Minibinder mutations against a Sinorhizobium DUF924 protein

A tryptophan, the only one in the target sequence, lies at one end of a helical, leucine-rich surface on a DUF924 domain-containing protein from Sinorhizobium. A three-helix minibinder of 79 residues is modelled against this surface. All structures and changes in binding described here come from computational prediction, with no laboratory measurement.

Target sequence: MSTTSGGRTRAIGLRLLLFDQLPRNMYRGSPLAFATDGLALREAQLAIGASADMAVPPEWRAFFYMPFEHSENLADQTTAVKLFTELGEPNYLDYAIRHRQVIEQFGRFPHRNAIVGRRSTSAEEAYLAQPGAGF

Starting binder: MSAKAELFFKIAKLPLKNPKKEKELMKLLLELLELFKKLKNAEKKKNPKKSKKFKSKIKKSFAKIKKYVKDYEKEEEKQ

The two are predicted to dock like this:
């Protein structure tokens, strides 16, 4: 049996930051911000299925769950809320619930529409006009 | 693909055999992420002095990460 599981767990955390977190900050206003979301979500699904999230310090664990709340799929959003509920960090959970509410309402994130060349509906335009839209 | 994206994909493929260096690399990436958040806040508050400061720190952080990865690769080659 291999005894190197700790190194693989840290490697997953690095990849999640690189695929999910950093592009959003480096490529703000560009479709590139979202280009590796599918890779991040796939890595996160595999990691949680193997309980690799439980092998890292709590302050890193949230990064394993964030790819789910960035998905425009409602089932993934529900997974995110469950995971952040179990994590027990109120600010992360509040953010996850707010993300799911948007997907429940629109089926997608309206703040991405202009970035990715999607036309907004009238309801989405009203949402985007509110303070704090797009998180 | 930009040079910064290439650096990050290179990091994603690194053999992670040195726990101390892996932890330091993770710390460097988290520090970079925090600098981006501070820049976003400075831009939201329309503070050009802080925005310029954090842009400079981000550039230095990228250079530090690039050097760290280059040094890490050289040590792996010796083994």
């Amino acid at each position: 049996m291999s005894t190197t599981s700790g190194g693989r767990t840290r490697a997953i955390g690095l990849r999640l930051l690189l695929f999910d977190q950093l592009p959003r900050n480096m490529y703000r206003g560009s479709p590139l911000a979202f280009a590796t979301d599918g890779l991040a979500l796939r890595e996160a699904q595999l990691a949680i299925g193997a309980s690799a999230d439980m092998a890292v310090p709590p302050e890193w664990r949230a990064f394993f769950y964030m790819p789910f709340e960035h998905s425009e799929n409602l089932a993934d959003q529900t997974t995110a809320v469950k995971l952040f509920t179990e994590l027990g960090e109120p600010n992360y959970l509040d953010y996850a619930i707010r993300h799911r509410q948007v997907i429940e309402q629109f089926g997608r994130f309206p703040h991405r529409n202009a970035i990715v060349g999607r036309r907004s509906t009238s309801a989405e335009e009203a949402y985007l006009a509110q303070p704090g839209a797009g998180f | 693909m930009s040079a910064k994206a290439e650096l990050f994909f290179k990091i994603a493929k690194l053999p992670l055999k040195n726990p101390k260096k892996e932890k330091e690399l993770m710390k460097l990436l988290l520090e970079l992420l925090e600098l981006f958040k501070k820049l976003k806040n400075a831009e939201k508050k329309k503070n050009p002095k802080k925005s310029k400061k954090f842009k400079s720190k981000i550039k230095k952080s990228f250079a530090k990460i690039k050097k760290y990865v280059k040094d890490y690769e050289k040590e792996e080659e010796k083994q």

Mutations are always in the binder. Each mutant is made from, and compared with, the best design so far, called the parent sequence, and only a mutant that ranks better replaces it. Both chains have an M26 and an L32, so the chain matters when reading those names.

1. F8W/M26I is predicted to bind worse. In the parent sequence, F8 on helix 1 lies against target L18, L22 and M26, while the binder's own M26 on helix 2 reaches target G13, L14, L17 and W60. The mutant cannot be placed reliably on the target. A larger ring or a shorter, branched side chain could each disturb the fit, and this pair does not separate them.

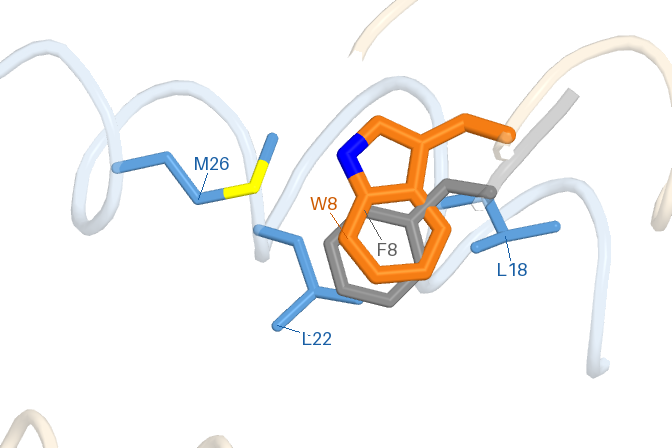
F8W beside target L18, L22 and M26, with the old side chain in gray, the new one in orange and target residues in blue. Only one of the repeated predictions is pictured each time, with dashes for its possible hydrogen bonds; the description keeps to bonds found in a majority of the models.

2. K4M is predicted to be neutral. The lysine on helix 1 only grazes target M26, whereas methionine rests against it. Binder A12, L29 and L33 also gain contacts with target F19, L14 and N25, respectively, but the extra packing brings no evident benefit.

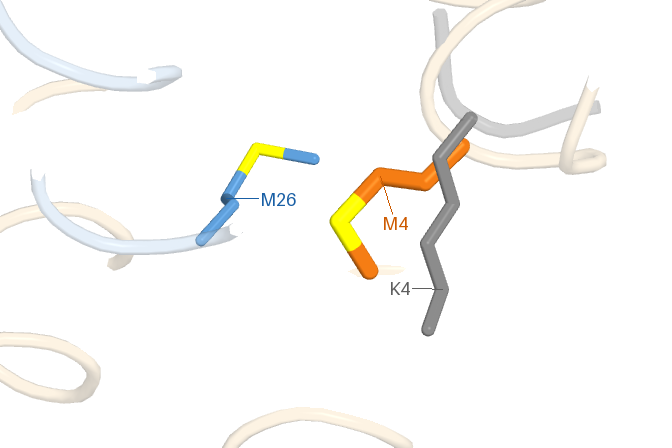
K4M and target M26.

3. With L32Y, predicted affinity falls. Binder L32 on helix 2 meets target L22, and with tyrosine in its place the binding mode becomes uncertain. This single mutation suggests that a long ring with a polar tip is poorly accommodated where the two leucines meet.

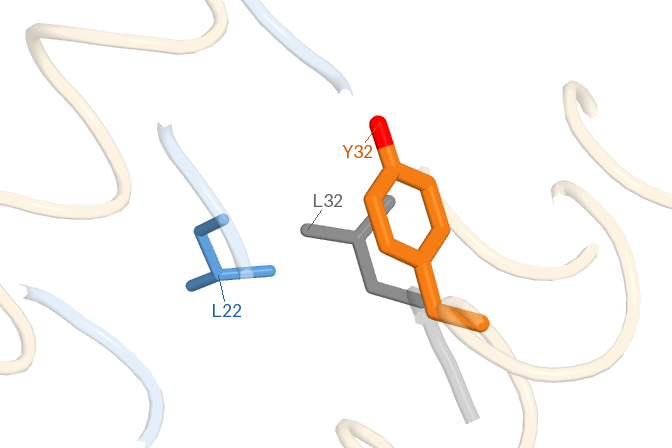
Binder L32Y and target L22.

4. K40S leaves predicted affinity about the same. K40 on helix 2 lies against target R28, bringing two positive charges close together. Serine removes that pairing, keeps the contact and forms a hydrogen bond with the arginine. The chemistry looks more suitable, but at this edge of the site it apparently counts for little.

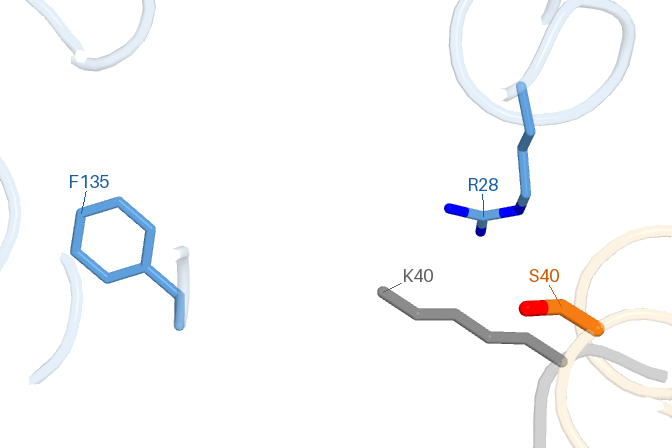
K40S with target R28 and F135.

5. K4H makes the modelled interaction stronger. Histidine settles against target M26, which lysine only brushes, and binder L33 gains a contact with target N25. A flat, mostly uncharged ring is a reasonable partner for methionine. However, K4M makes both of these contacts without benefit, so they do not explain the difference. K4H enters the parent sequence.

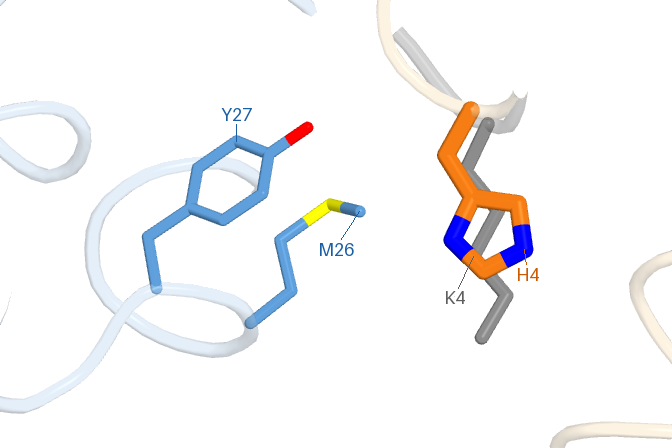
K4H with target M26 and Y27.

6. S51I ranks about level with the parent sequence. Neither serine nor isoleucine at this helix 3 position has a lasting contact with the target, so the added hydrophobic surface has no partner there.

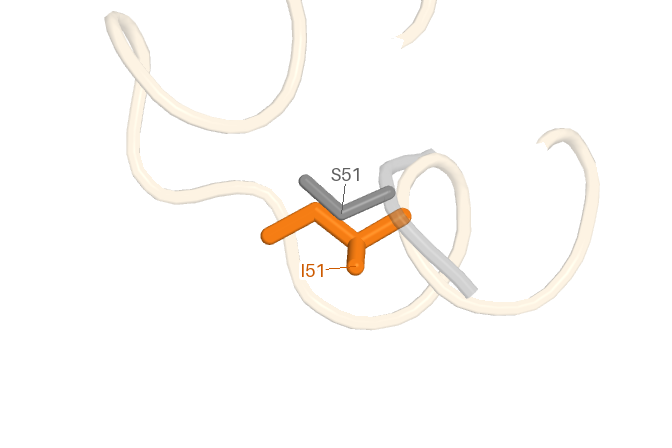
S51I, with no target residue near enough to be drawn.

7. For I11L, the predicted effect is neutral. Both isomers on helix 1 lie against target L18, and binder L29 picks up a contact with target L22. The position seems to accept an aliphatic side chain of this size with either branching pattern.

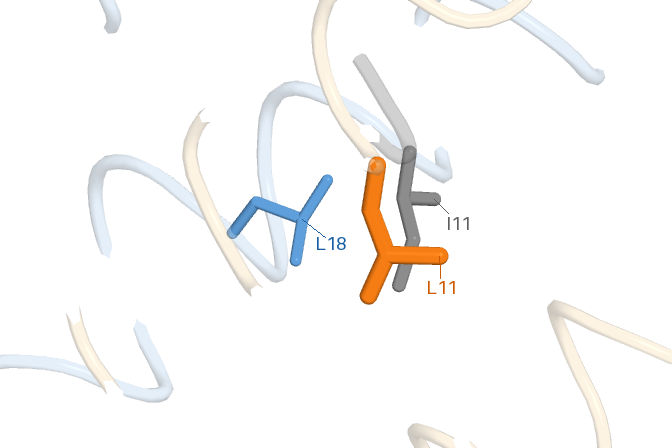
I11L and target L18.

8. M26A/L33F is predicted to bind far worse, and its position on the target is no longer well defined. Alanine removes most of the side chain that extends toward target L14, L17 and W60. Phenylalanine puts a rigid ring where L33, also on helix 2, fits against target Q21, L22 and N25. A gap at one position, crowding at the other, or both could be responsible.

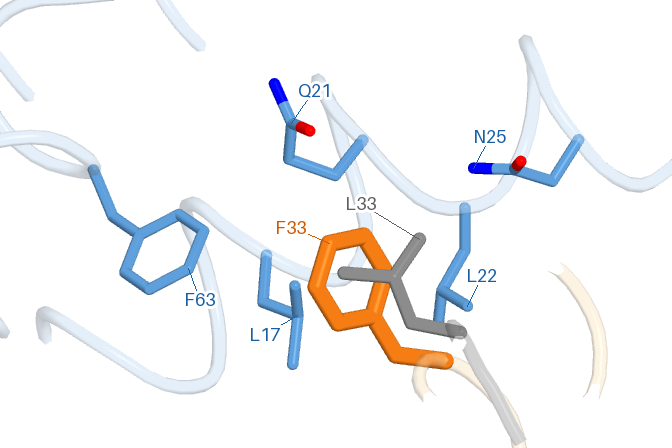
L33F among target L17, Q21, L22, N25 and F63.

9. F9A/K37H weakens the modelled interaction. F9 on helix 1 meets target F19 in the parent sequence, and alanine is too short to preserve that aromatic contact. On helix 2, histidine only skims target N25, which K37 lies against. Binder L33 also loses N25, although F36 gains target L22. Both mutations reduce packing, so neither can take the blame alone.

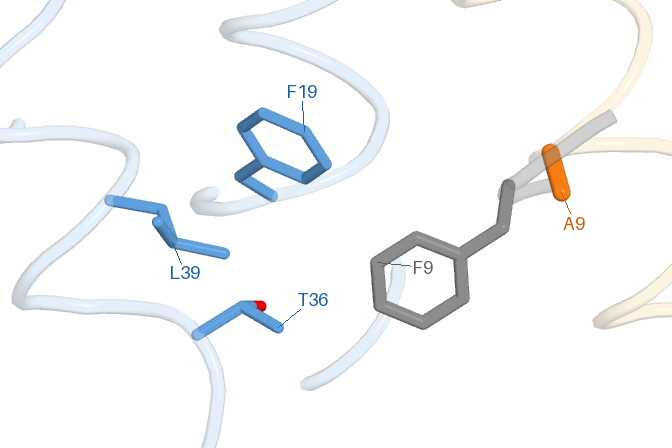
F9A with target F19, T36 and L39.

10. F8Y/F62L ranks worse. Tyrosine keeps the contacts of F8 and adds target Y27, and leucine on helix 3 still reaches target M26. The losses are elsewhere: the hydrogen bond from binder S2 to target Y27 disappears, as do the contacts of F9 with target F19 and of L29 with target L18. The mutations may shift the helices enough to loosen neighbouring contacts.

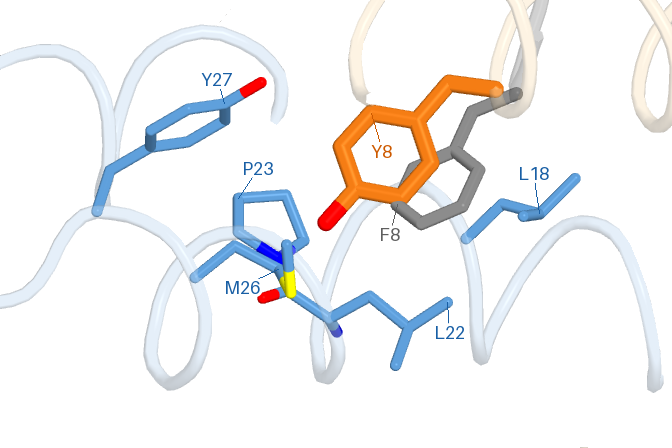
F8Y with target L18, L22, P23, M26 and Y27.

11. With L33P/K40N, predicted affinity falls sharply and no dependable binding geometry emerges. Proline gives up the leucine's fit against target Q21, L22 and N25, and it lacks the backbone NH needed within helix 2. Asparagine replaces the lysine beside target R28. Since position 40 tolerates serine, proline is the likelier cause, though it is not tested alone.

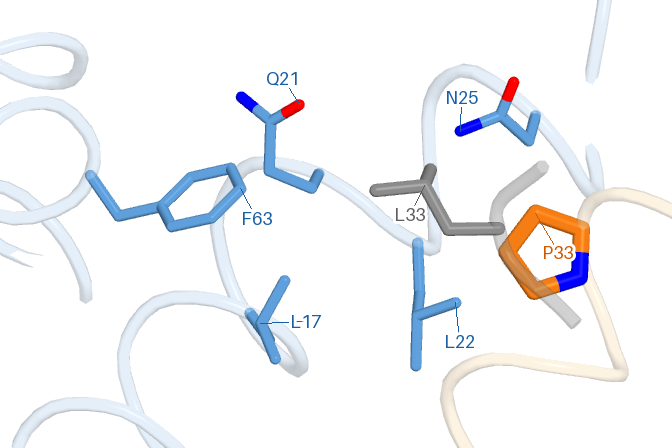
L33P among target L17, Q21, L22, N25 and F63.

12. M26F/F62R is predicted to be deleterious. Phenylalanine at binder position 26 touches the same target residues as methionine, but arginine abandons the contact of F62 with target M26. Binder F9 loses target F19 and L30 loses target W60, while K40 gains a hydrogen bond to target N25. A charge may be a poor substitute for the ring at 62, and the stiffer residue at 26 may also displace its neighbours.

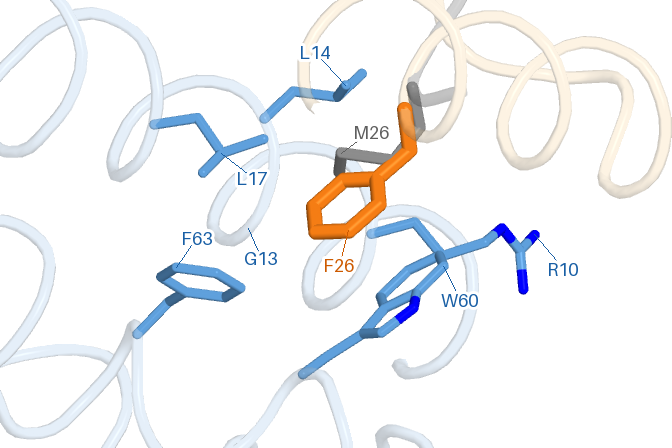
Binder M26F with target R10, G13, L14, L17, W60 and F63.

13. A5E/L33W ranks far worse, leaving the arrangement of the complex unresolved. Glutamate adds a charge on helix 1 where alanine lightly touches target Y27. Tryptophan needs much more room than leucine beside target Q21, L22 and N25. Phenylalanine, proline and tryptophan at 33 all accompany large predicted losses, which points to a need for leucine's shape, although each comes with a second mutation.

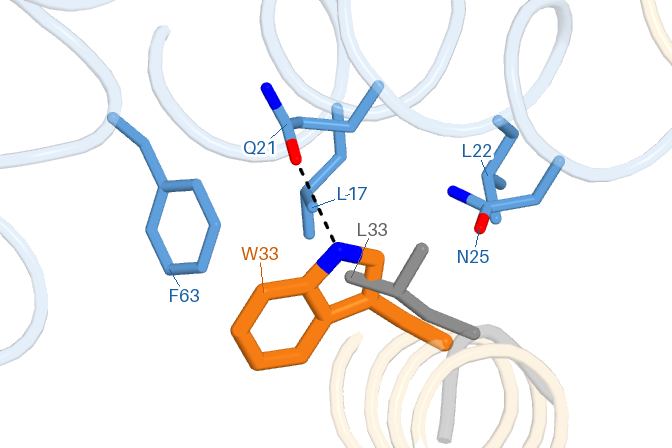
L33W among target L17, Q21, L22, N25 and F63.

14. A5V/M26I produces no clear change in predicted affinity. Valine makes fuller contact with target Y27 than alanine does. Isoleucine keeps target L14 and W60, loses G13 and L17, and adds R10. The two effects could offset each other, or both could be small. Because M26I is tolerated here, F8W becomes the likelier problem in mutant 1, though the backgrounds differ.

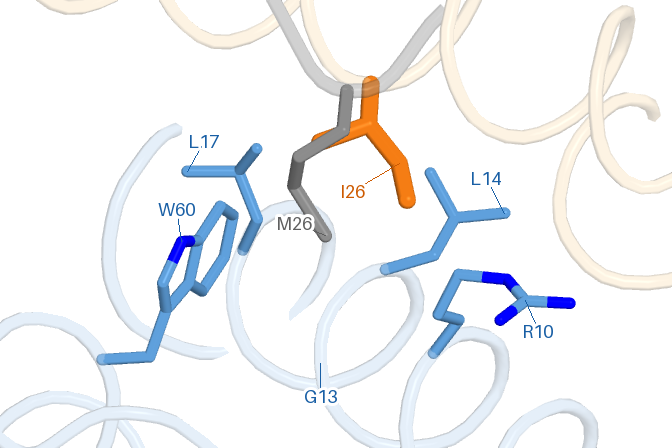
Binder M26I with target R10, G13, L14, L17 and W60.

15. K40G/V69A is predicted to bind about as well as the parent sequence. Glycine retains only a faint contact with target R28, and position 69 on helix 3 has no persistent target contact with either side chain. Together with K40S, this suggests that the lysine contributes little.

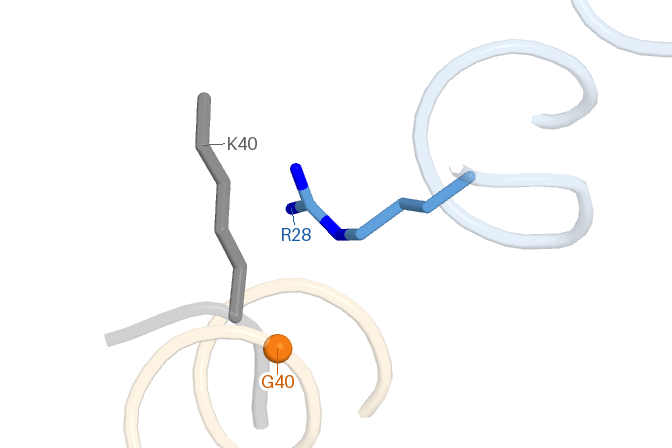
K40G and target R28.

16. With L30F/F36L, the modelled interaction gets weaker. Both helix 2 positions keep their partners: target L17, W60 and F63 for position 30, and target N25 and M26 for position 36. However, binder F9 loses target F19 and L29 loses target L18. Exchanging the ring and the aliphatic side chain preserves the composition but probably changes how the binder sits.

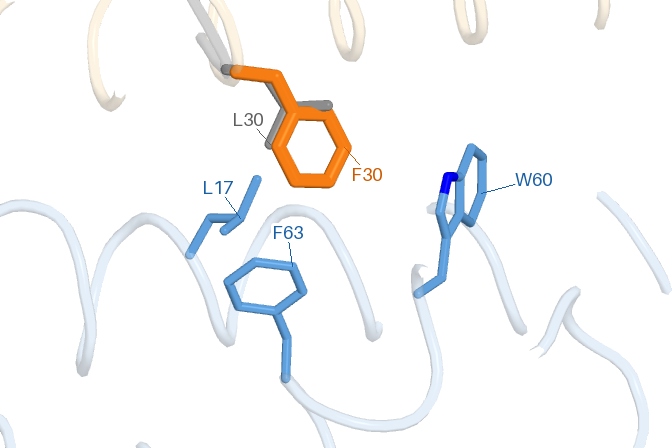
L30F with target L17, W60 and F63.

17. L25I/K44E raises predicted affinity. On helix 2, isoleucine lies against target L14, which leucine only grazes. Binder L29 gains target L22, while L16 in the loop loses target A11 and L14. Position 44 has no stable target contact before or after, although a negative charge could suit a site bordered by arginines. The share due to each mutation is unknown, and both enter the parent sequence.

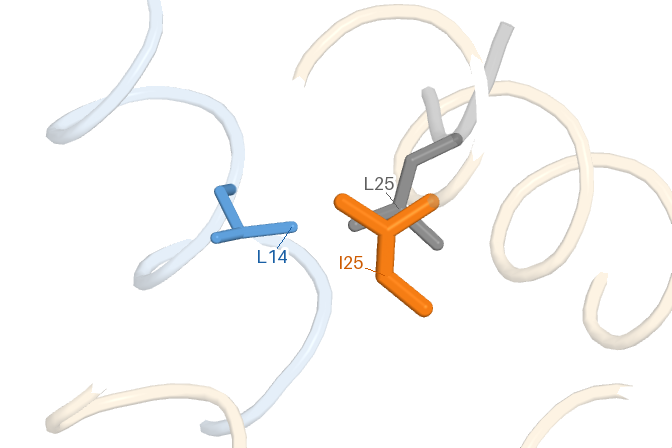
L25I and target L14.

18. I25L/F62I is predicted to bind much worse. The restored leucine still meets target L14, but isoleucine at 62 loses the phenylalanine's contact with target M26. Since earlier parent sequences carry L25, the size of the drop casts suspicion on F62I, though the reversion may contribute. Leucine, arginine and isoleucine at 62 all appear in mutants that rank worse, never on their own.

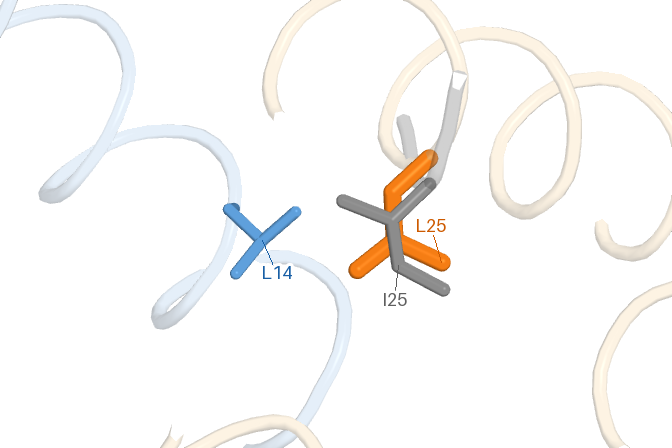
I25L and target L14.

19. M1S/A5L is predicted to be beneficial. Leucine rests against target Y27, which alanine hardly reaches. S1 forms a backbone hydrogen bond to the same tyrosine, where M1 has no lasting contact, while the hydrogen bond from binder S2 is lost. Binder F9 also gains target T36. The start of helix 1 may be better seated, but neither mutation is isolated. Both are kept.

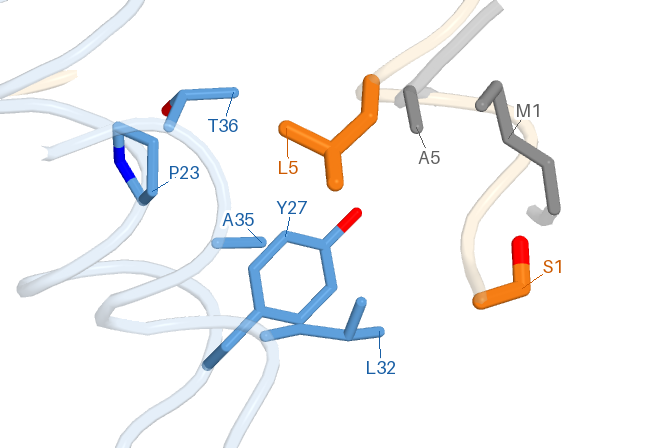
M1S and A5L with target P23, Y27, L32, A35 and T36.

The best design overall is mutant 19, which carries M1S/K4H/A5L/L25I/K44E. It ranks far better than the starting binder, and its interface is predicted with confidence.

Final binder: SSAHLELFFKIAKLPLKNPKKEKEIMKLLLELLELFKKLKNAEEKKNPKKSKKFKSKIKKSFAKIKKYVKDYEKEEEKQ

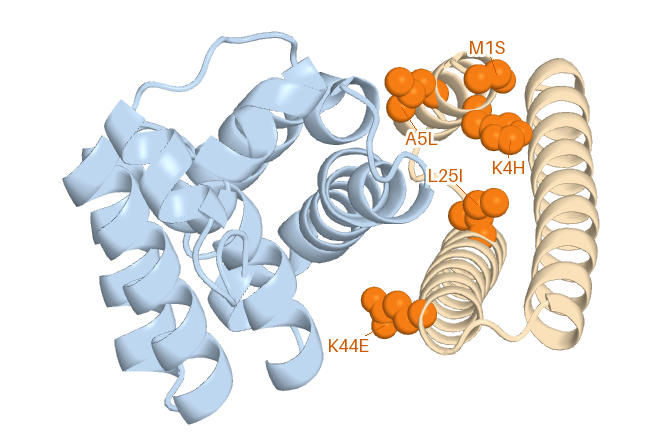
The final complex, with the target in pale blue, the binder in pale orange and the side chains that differ from the start as orange spheres.

For this target, the predictions favor a closely fitted hydrophobic face. Aromatic rings at binder F8, F9, F36 and F62 cover target L18, F19, L22 and M26. Leucines at 29, 30, 32 and 33 lie along the target helix around L17 and L22, with L30 also reaching W60. Binder position 26 suits methionine, or possibly isoleucine, against target L14 and W60, and position 11 accepts isoleucine or leucine against target L18.

At the edges, the predictions favor histidine at 4 beside target M26, serine at 1 together with leucine at 5 beside target Y27, and isoleucine at 25 together with glutamate at 44. In the final model, binder E22 and E43 form salt bridges with target R10 and R28, though neither is tested by mutation. Positions 40, 51 and 69 appear indifferent to the changes tried.

The predictions argue against rings in place of the leucines at 30, 32 and 33, proline within helix 2, alanine at 9 or 26, and replacement of F8, F36 or F62. Of these, only L32Y is tested alone, so the rest are inferences from paired mutations.